Nanobody designs against a DUF2493 domain-containing protein

The target is a DUF2493 domain-containing protein from Dependentiae bacterium: MDKIIVAGGRDFDDYFMVCLTLERRFAINDEIVSGGAKGADALGERYAHEQATNFRRFPADWDRYGKGAGWRRNKEMAEYADVLIAFWDGKSTGTRSMIHLALKHGLEVHVYRYGPKT

The starting nanobody, numbered sequentially like the target, is: QVQLVESGGGLVQAGDSLRLSCAASGRTDSIDSLGWFRQAPGKERERVASINTDNGSTDYADSVKGRFTISRDNAKRTLYLQMNTLKPEDTAVYYCAALSVRSRLYWGQGTQVTVSS

Here is the predicted structure of the unmutated complex.
Amino acid sequence: MDKIIVAGGRDFDDYFMVCLTLERRFAINDEIVSGGAKGADALGERYAHEQATNFRRFPADWDRYGKGAGWRRNKEMAEYADVLIAFWDGKSTGTRSMIHLALKHGLEVHVYRYGPKT
Amino acid sequence: QVQLVESGGGLVQAGDSLRLSCAASGRTDSIDSLGWFRQAPGKERERVASINTDNGSTDYADSVKGRFTISRDNAKRTLYLQMNTLKPEDTAVYYCAALSVRSRLYWGQGTQVTVSS
């Protein structure tokens, strides 16, 4: 059983790509891991719900940790999970930080670049 | 179950146009989105274009914007990809895909497009 973080930009809305990447990597009994944010996180949660997968959310505790809550949540996910699938516009600092944390913790990392929608 | 069958691939020269077709059959009334994907040798499959069946909203990969057009003929249950100004970089197997409302992906067998310089 692998634990797979789906993360990325808050403006990412390409559910076809989420389904494609997970179809290629996600095995039966694997777990979707989410940070609970908009965009890529929400699409990963949609996949978990509609495919009835194992699922775990790591919410950020903004009340307790304030500005550092997102980074702490991402670190917890990197310590917990085995794989990161990230959808990154090449600019988002939050997504770059998640990728860096995943690499530091030895996760299998897949980065899918996307451009602005027009 | 949804079945998808692609046609219209072939060998063309750079600058040429080609139209791909995808015939859909089966339980097509549960399809949320239809799309075209492609896979070049040694590369990952990538989305080329998609269309939402409810509102007709389309989306394109940056590499094909302005050159490719996705369209649908509901009466014939057929999805099209009009490919203009073809480049050698467009060489790939092109797959039709359907995404059901329950997030099931259905794939066609693929059709080869080869663009010579």

All structures and changes in binding described here are computed predictions, not measurements.

1. Q: How does the starting nanobody fare with D59N in CDR2 and S103F in CDR3? A: Predicted affinity is lower. The replacements remove a negative charge and add an aromatic ring, but neither design has a reliably modelled binding position, so contacts cannot explain the result. The starting sequence remains the parent, the best design so far.

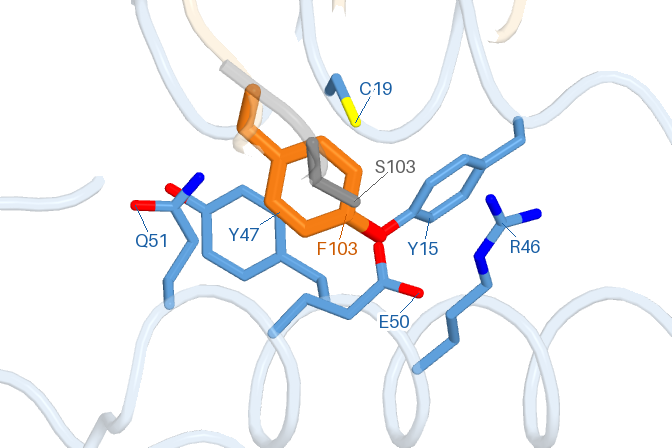
S103F near target Tyr15, Glu50 and Gln51, with the old side chain gray, the new one orange and target residues blue. Each close-up shows one of several predicted models, with close polar atoms joined by dashes; the text counts only contacts that most of the models share.

2. Q: What does V101N in CDR3 do? A: Predicted affinity is essentially unchanged. With hydrophobic valine or polar asparagine, the nanobody's placement stays uncertain. The parent is kept.

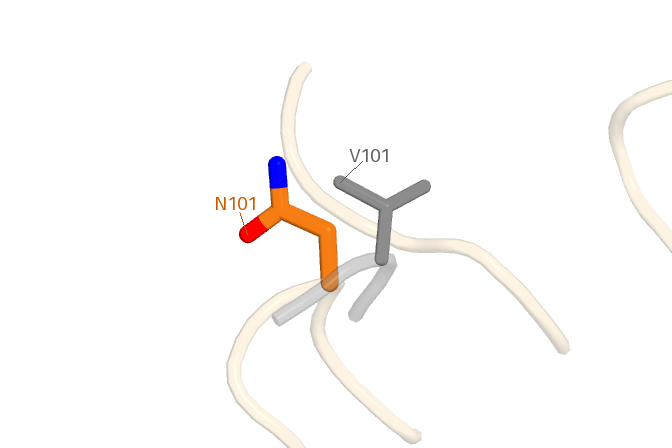
V101N, with no target residue close enough to draw.

3. Q: What follows from S30T in CDR1 with R102L in CDR3? A: The design is predicted to bind more tightly and becomes the parent. It now has a credible binding position, in which the Leu102 backbone hydrogen-bonds to target Gln51 and Thr30 makes no lasting contact. Removing a long, charged side chain may help CDR3 settle, though the replacements are not tested separately.

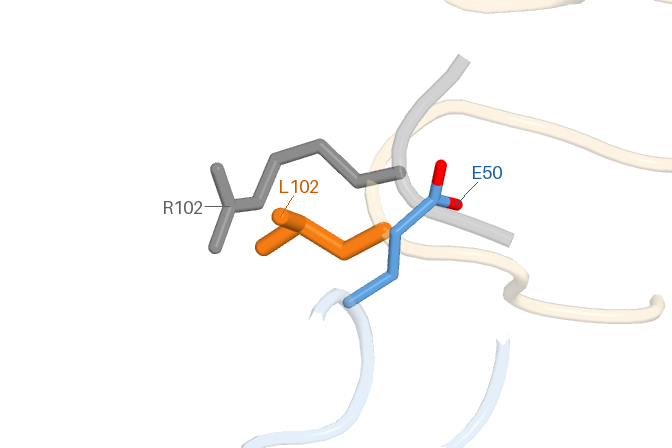
R102L beside target Glu50.

4. Q: How do S103N and L105F, both in CDR3, affect the new parent? A: They are expected to reduce affinity greatly. In the parent, Ser103 hydrogen-bonds to target Tyr15 and Glu50, and through its backbone to Glu50 and Gln51, while Leu105 lies against target Phe16, Cys19 and Glu23. The new design cannot be placed reliably. Either larger side chain could disturb a close fit, and both are dropped.

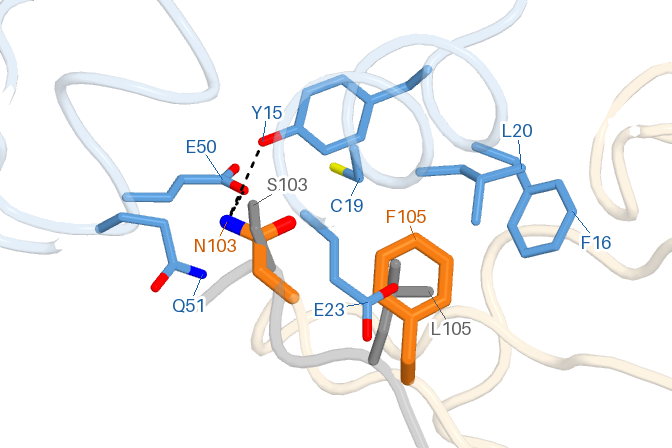
S103N and L105F with target Tyr15, Phe16, Cys19, Glu23, Glu50 and Gln51.

5. Q: What if S103N is paired with S33N in CDR1? A: The design is far inferior by the score, and the parent stands. Its Ser33 rests on target Phe16 and its Ser103 hydrogen-bonds to the target, whereas the variant has no dependable binding position. S103N recurring in such a loss casts suspicion on it, but S33N may contribute.

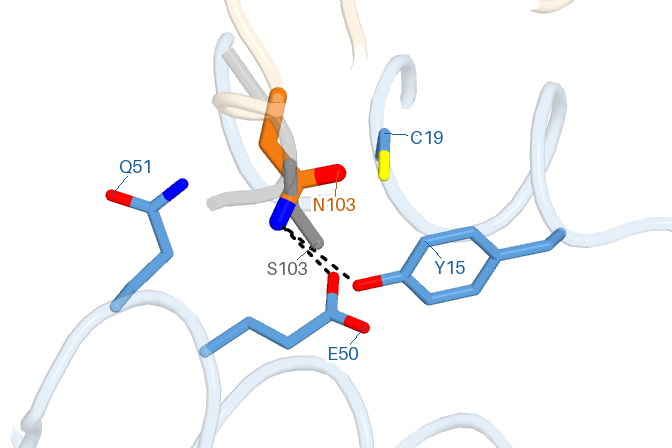
S103N among target Tyr15, Cys19, Glu50 and Gln51.

6. Q: What is the effect of L34I in CDR1 with L99V in CDR3? A: Predicted affinity is much lower, so neither is kept. Leu34 only grazes target Phe16, while Leu99 nestles against Tyr15, Phe16 and Cys19. With the replacements, placement becomes uncertain. Shorter valine may fail to fill this hydrophobic patch, although isoleucine could also be responsible.

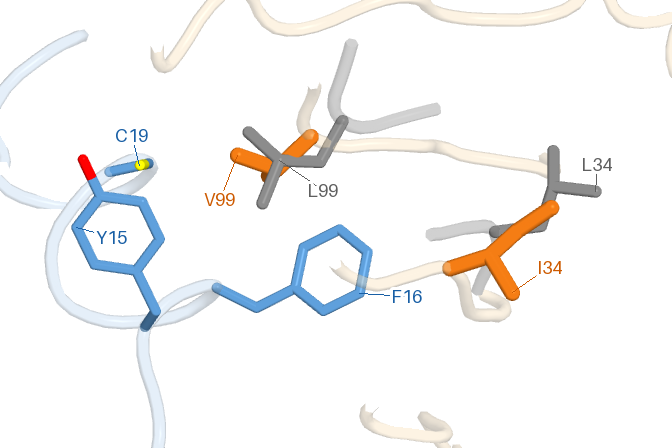
L99V and L34I beside target Tyr15, Phe16 and Cys19.

7. Q: How does G35T at the end of CDR1 fare? A: The design is predicted to bind far more weakly and is set aside. Gly35 lightly touches target Phe16, and with threonine no trustworthy complex emerges. The absence of a side chain here probably leaves room for the target's ring.

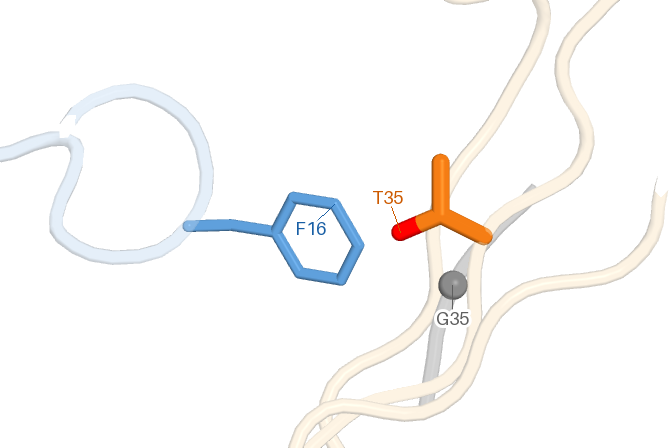
G35T next to target Phe16.

8. Q: What do N52R and S57K in CDR2 do together? A: They are expected to enhance affinity, and both enter the parent. Ser57 has no stable contact, but the longer, positive Lys57 forms a salt bridge with target Asp13. Nanobody Arg47 also comes to rest on target Met17. Position 52 holds no persistent contact before or after, so lysine is the likelier contributor.

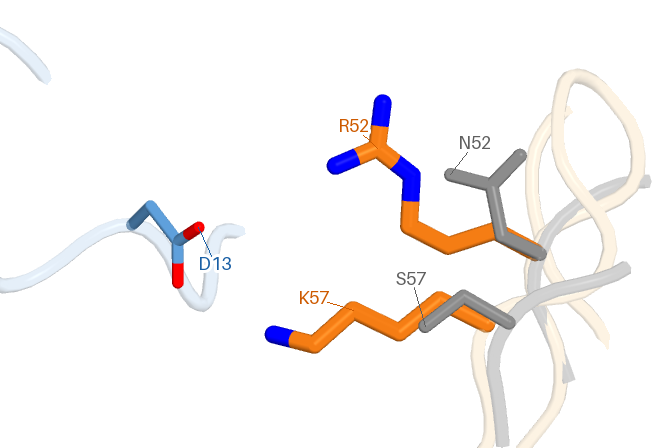
S57K and N52R with target Asp13, the old binder laid onto the new pose.

9. Q: What happens with R104L in CDR3? A: The design is inferior by the score, and Arg104 stays. Arginine and leucine both just brush target Gln51, so the contacts do not account for the difference.

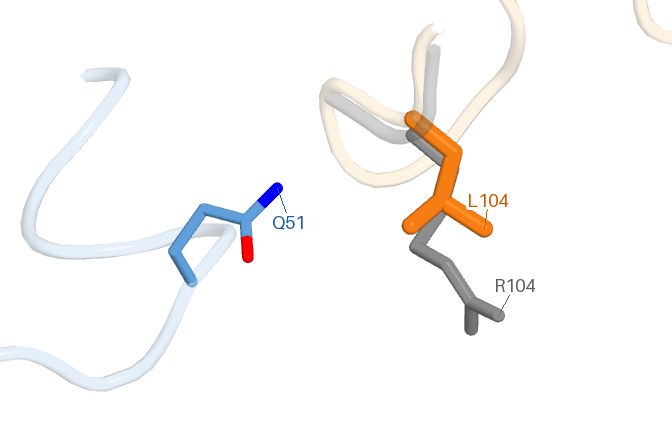
R104L near target Gln51.

10. Q: How does L102N in CDR3 compare with the parent? A: Predicted affinity is lower. Leu102's backbone hydrogen bond to target Gln51 gives way to faint contact with Glu50 and Gln51, although nanobody Ala97 gains packing against target Phe16. Since the lost bond involves the backbone, leucine may act by supporting the loop's shape. It is retained.

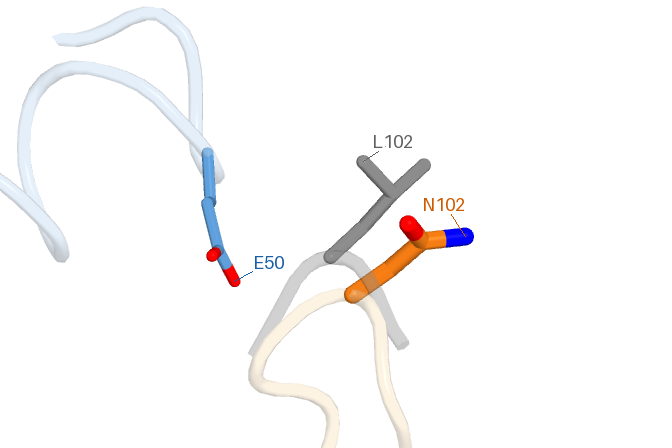
L102N beside target Glu50.

11. Q: What if S50I in CDR2 accompanies L102N? A: The design is predicted to bind much more weakly, and the parent is kept. Nanobody Ser50 ordinarily sits against target Phe16 and Leu102 bonds to target Gln51, but this design has no reliable placement. L102N alone costs less, which suggests that isoleucine adds to the loss, perhaps by crowding Phe16.

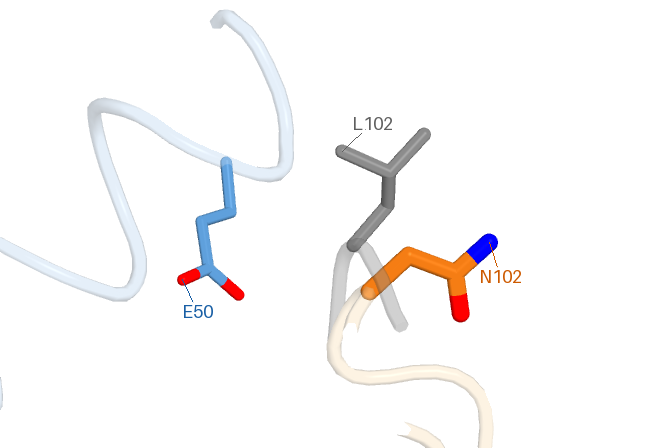
L102N near target Glu50, in the design that also carries S50I.

12. Q: What does K57N in CDR2 do? A: It is expected to reduce affinity. Short, neutral asparagine loses the salt bridge to target Asp13 and finds no regular partner. A new salt bridge between nanobody Asp59 and target Lys117 apparently does not compensate. This supports a role for Lys57, which stays.

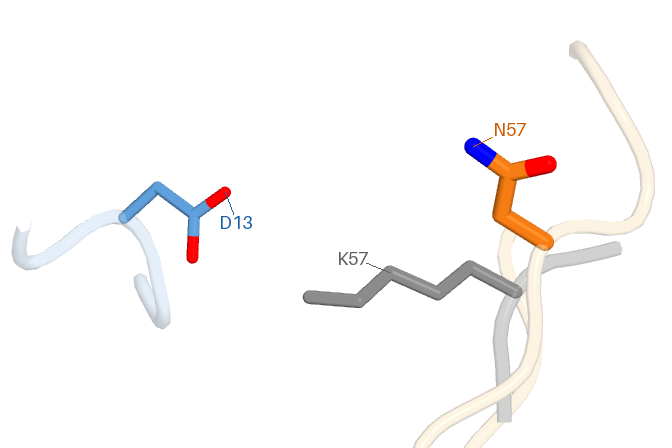
K57N with target Asp13.

13. Q: How does S33I in CDR1 fare? A: The design is far inferior by the score and is discarded. Serine lies against target Phe16, whereas isoleucine leaves the binding position unresolved. A hydrophobic residue might seem to suit an aromatic neighbor, but this bulky, branched one probably fits poorly.

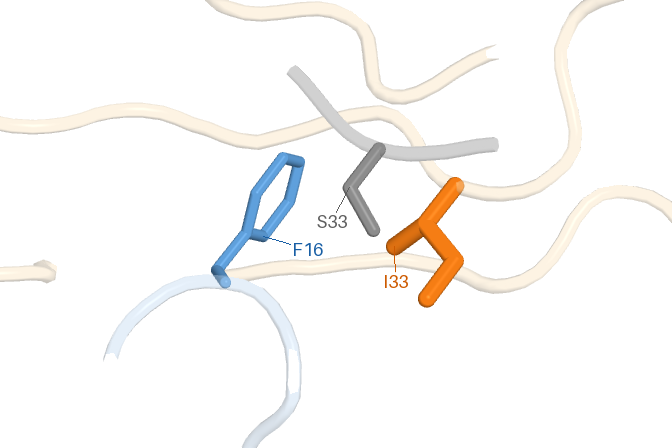
S33I beside target Phe16.

14. Q: What about S33D at the same position? A: Predicted affinity is higher, and this design becomes the parent. Aspartate rests on target Phe16 just as serine does, so the contacts leave the gain unexplained. The position evidently accepts a compact, charged side chain.

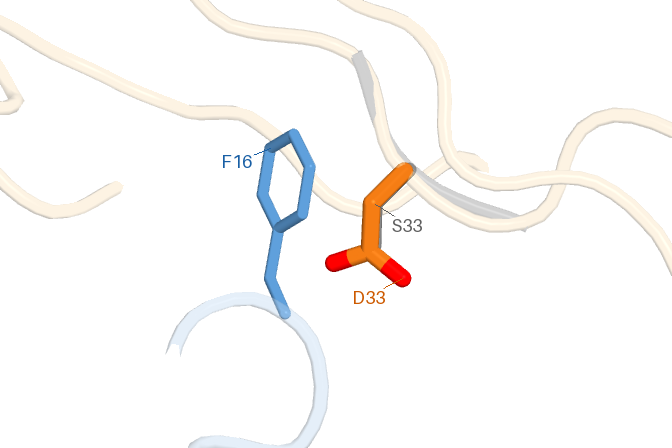
S33D beside target Phe16.

15. Q: What does V101N in CDR3 do in the current parent? A: It is expected to reduce affinity sharply and is not adopted. Val101 has no consistent target contact, and asparagine only skims target Glu50. However, the backbone hydrogen bonds from Leu102 to target Gln51 and from Ser103 to target Glu50 disappear, even as nanobody Asp32 gains a salt bridge to target Arg46 and Ala97 meets target Phe16. Valine probably helps shape CDR3, a role that would be hidden in design 2, whose parent has no settled position.

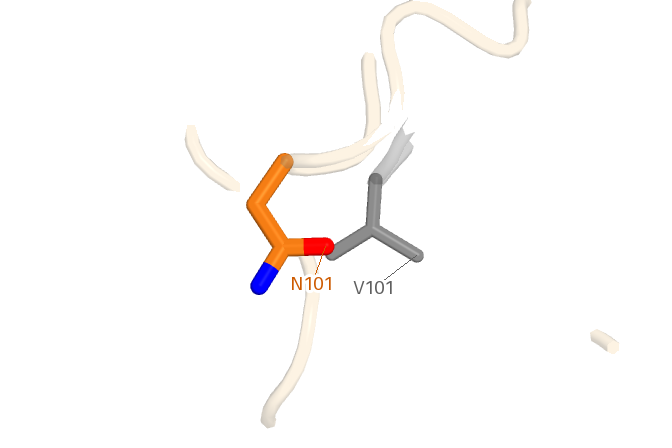
V101N, with no target residue within drawing range.

16. Q: What follows from S103H with L105K in CDR3? A: Predicted affinity is far lower, and the parent stands. Ser103 provides hydrogen bonds and fits against target Tyr15, Tyr47 and Gln51, while Leu105 covers target Phe16, Cys19, Leu20 and Glu23. The variant cannot be positioned with confidence. Histidine may be too large, or lysine's charge may suit the mostly hydrophobic patch poorly.

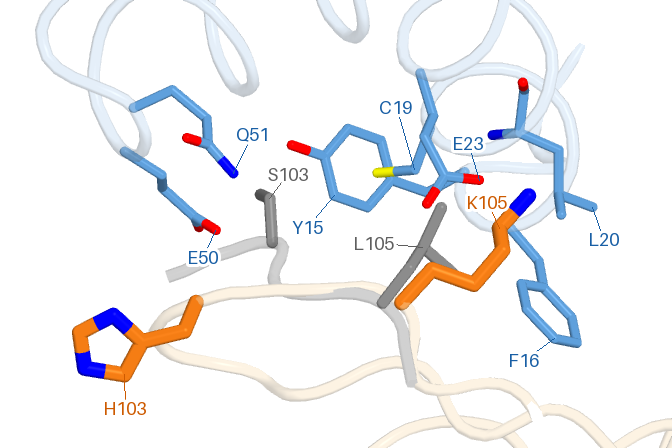
S103H and L105K with target Tyr15, Phe16, Leu20, Glu23, Glu50 and Gln51, the variant laid onto the earlier design's pose.

17. Q: How do D33N in CDR1 and L99I in CDR3 fare together? A: The design is predicted to bind much more weakly, so both are dropped. Asp33 meets target Phe16 and Leu99 fits against Tyr15, Phe16 and Cys19, but the variant has no reliable arrangement. The lost charge or isoleucine's different branching could each matter.

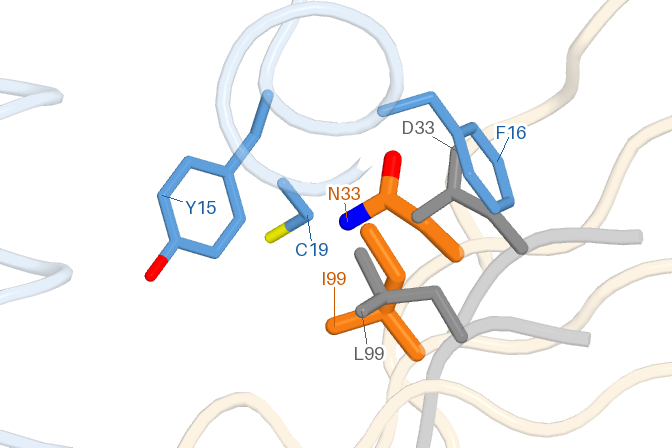
L99I and D33N near target Tyr15, Phe16 and Cys19.

18. Q: What is the effect of D32Q in CDR1? A: The design is superior by the score and becomes the parent. Asp32 makes only slight contact with target Arg46, whereas glutamine hydrogen-bonds to it. The extra length seems to count for more here than an opposite charge.

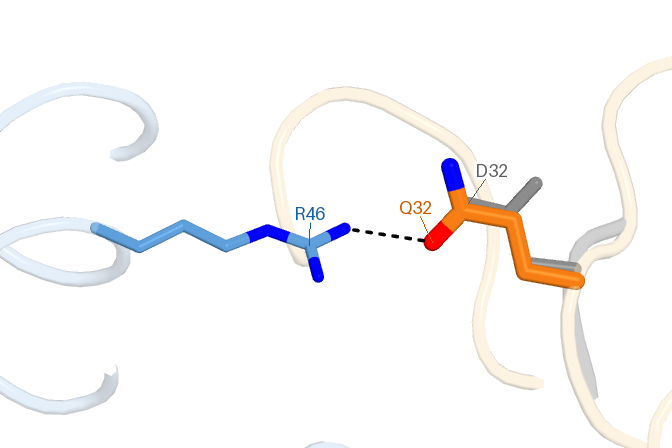
D32Q with target Arg46.

Design 18 is the best overall. It carries S30T, D32Q, S33D, N52R, S57K and R102L, has a confidently modelled interface, and is predicted to bind far more tightly than the start.

Its sequence is: QVQLVESGGGLVQAGDSLRLSCAASGRTDTIQDLGWFRQAPGKERERVASIRTDNGKTDYADSVKGRFTISRDNAKRTLYLQMNTLKPEDTAVYYCAALSVLSRLYWGQGTQVTVSS

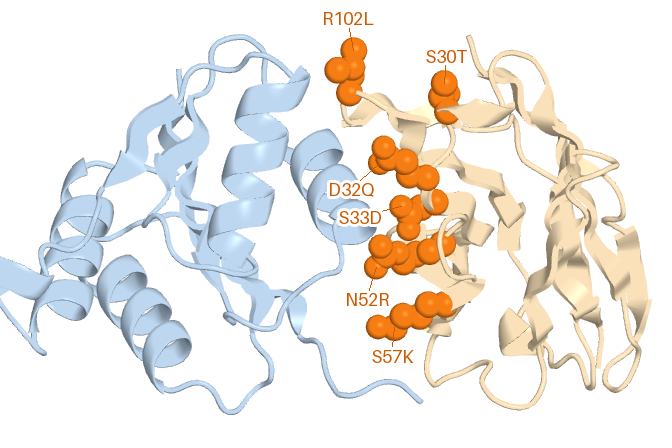
The final complex, with the target pale blue, the binder pale orange and side chains that differ from the start as orange spheres.

The predictions favor a binder that fits closely around target Phe16 and its helical neighbors Tyr15, Cys19 and Leu20. Nanobody Leu99 and Leu105, with framework Phe37 and Trp107, supply the hydrophobic surface, while compact residues suit the positions near the ring: Asp33, Gly35 and Ser50. In CDR3, small, polar Ser103 hydrogen-bonds to target Tyr15, Glu50 and Gln51. Val101 and Leu102 appear to support that loop, and arginine is preferred to leucine at 104.

Around this core, the predictions favor polar partners with enough reach. Nanobody Gln32 hydrogen-bonds to target Arg46, and Trp107 to target Glu23. Nanobody Glu44, Arg47 and Asp59 form salt bridges with target Arg24, Asp14 and Lys117 respectively, though nanobody Lys65 brings a like charge close to Lys117. Lysine is preferred to asparagine at 57, even though its salt bridge to target Asp13 is not among the final design's contacts.

The predictions argue against branched bulk at nanobody positions 33, 35 and probably 50, and against asparagine at 101 or 102. Every design that replaces Leu99, Ser103 or Leu105 also ranks below its parent, but always with a second replacement present, so the case for keeping each is less direct.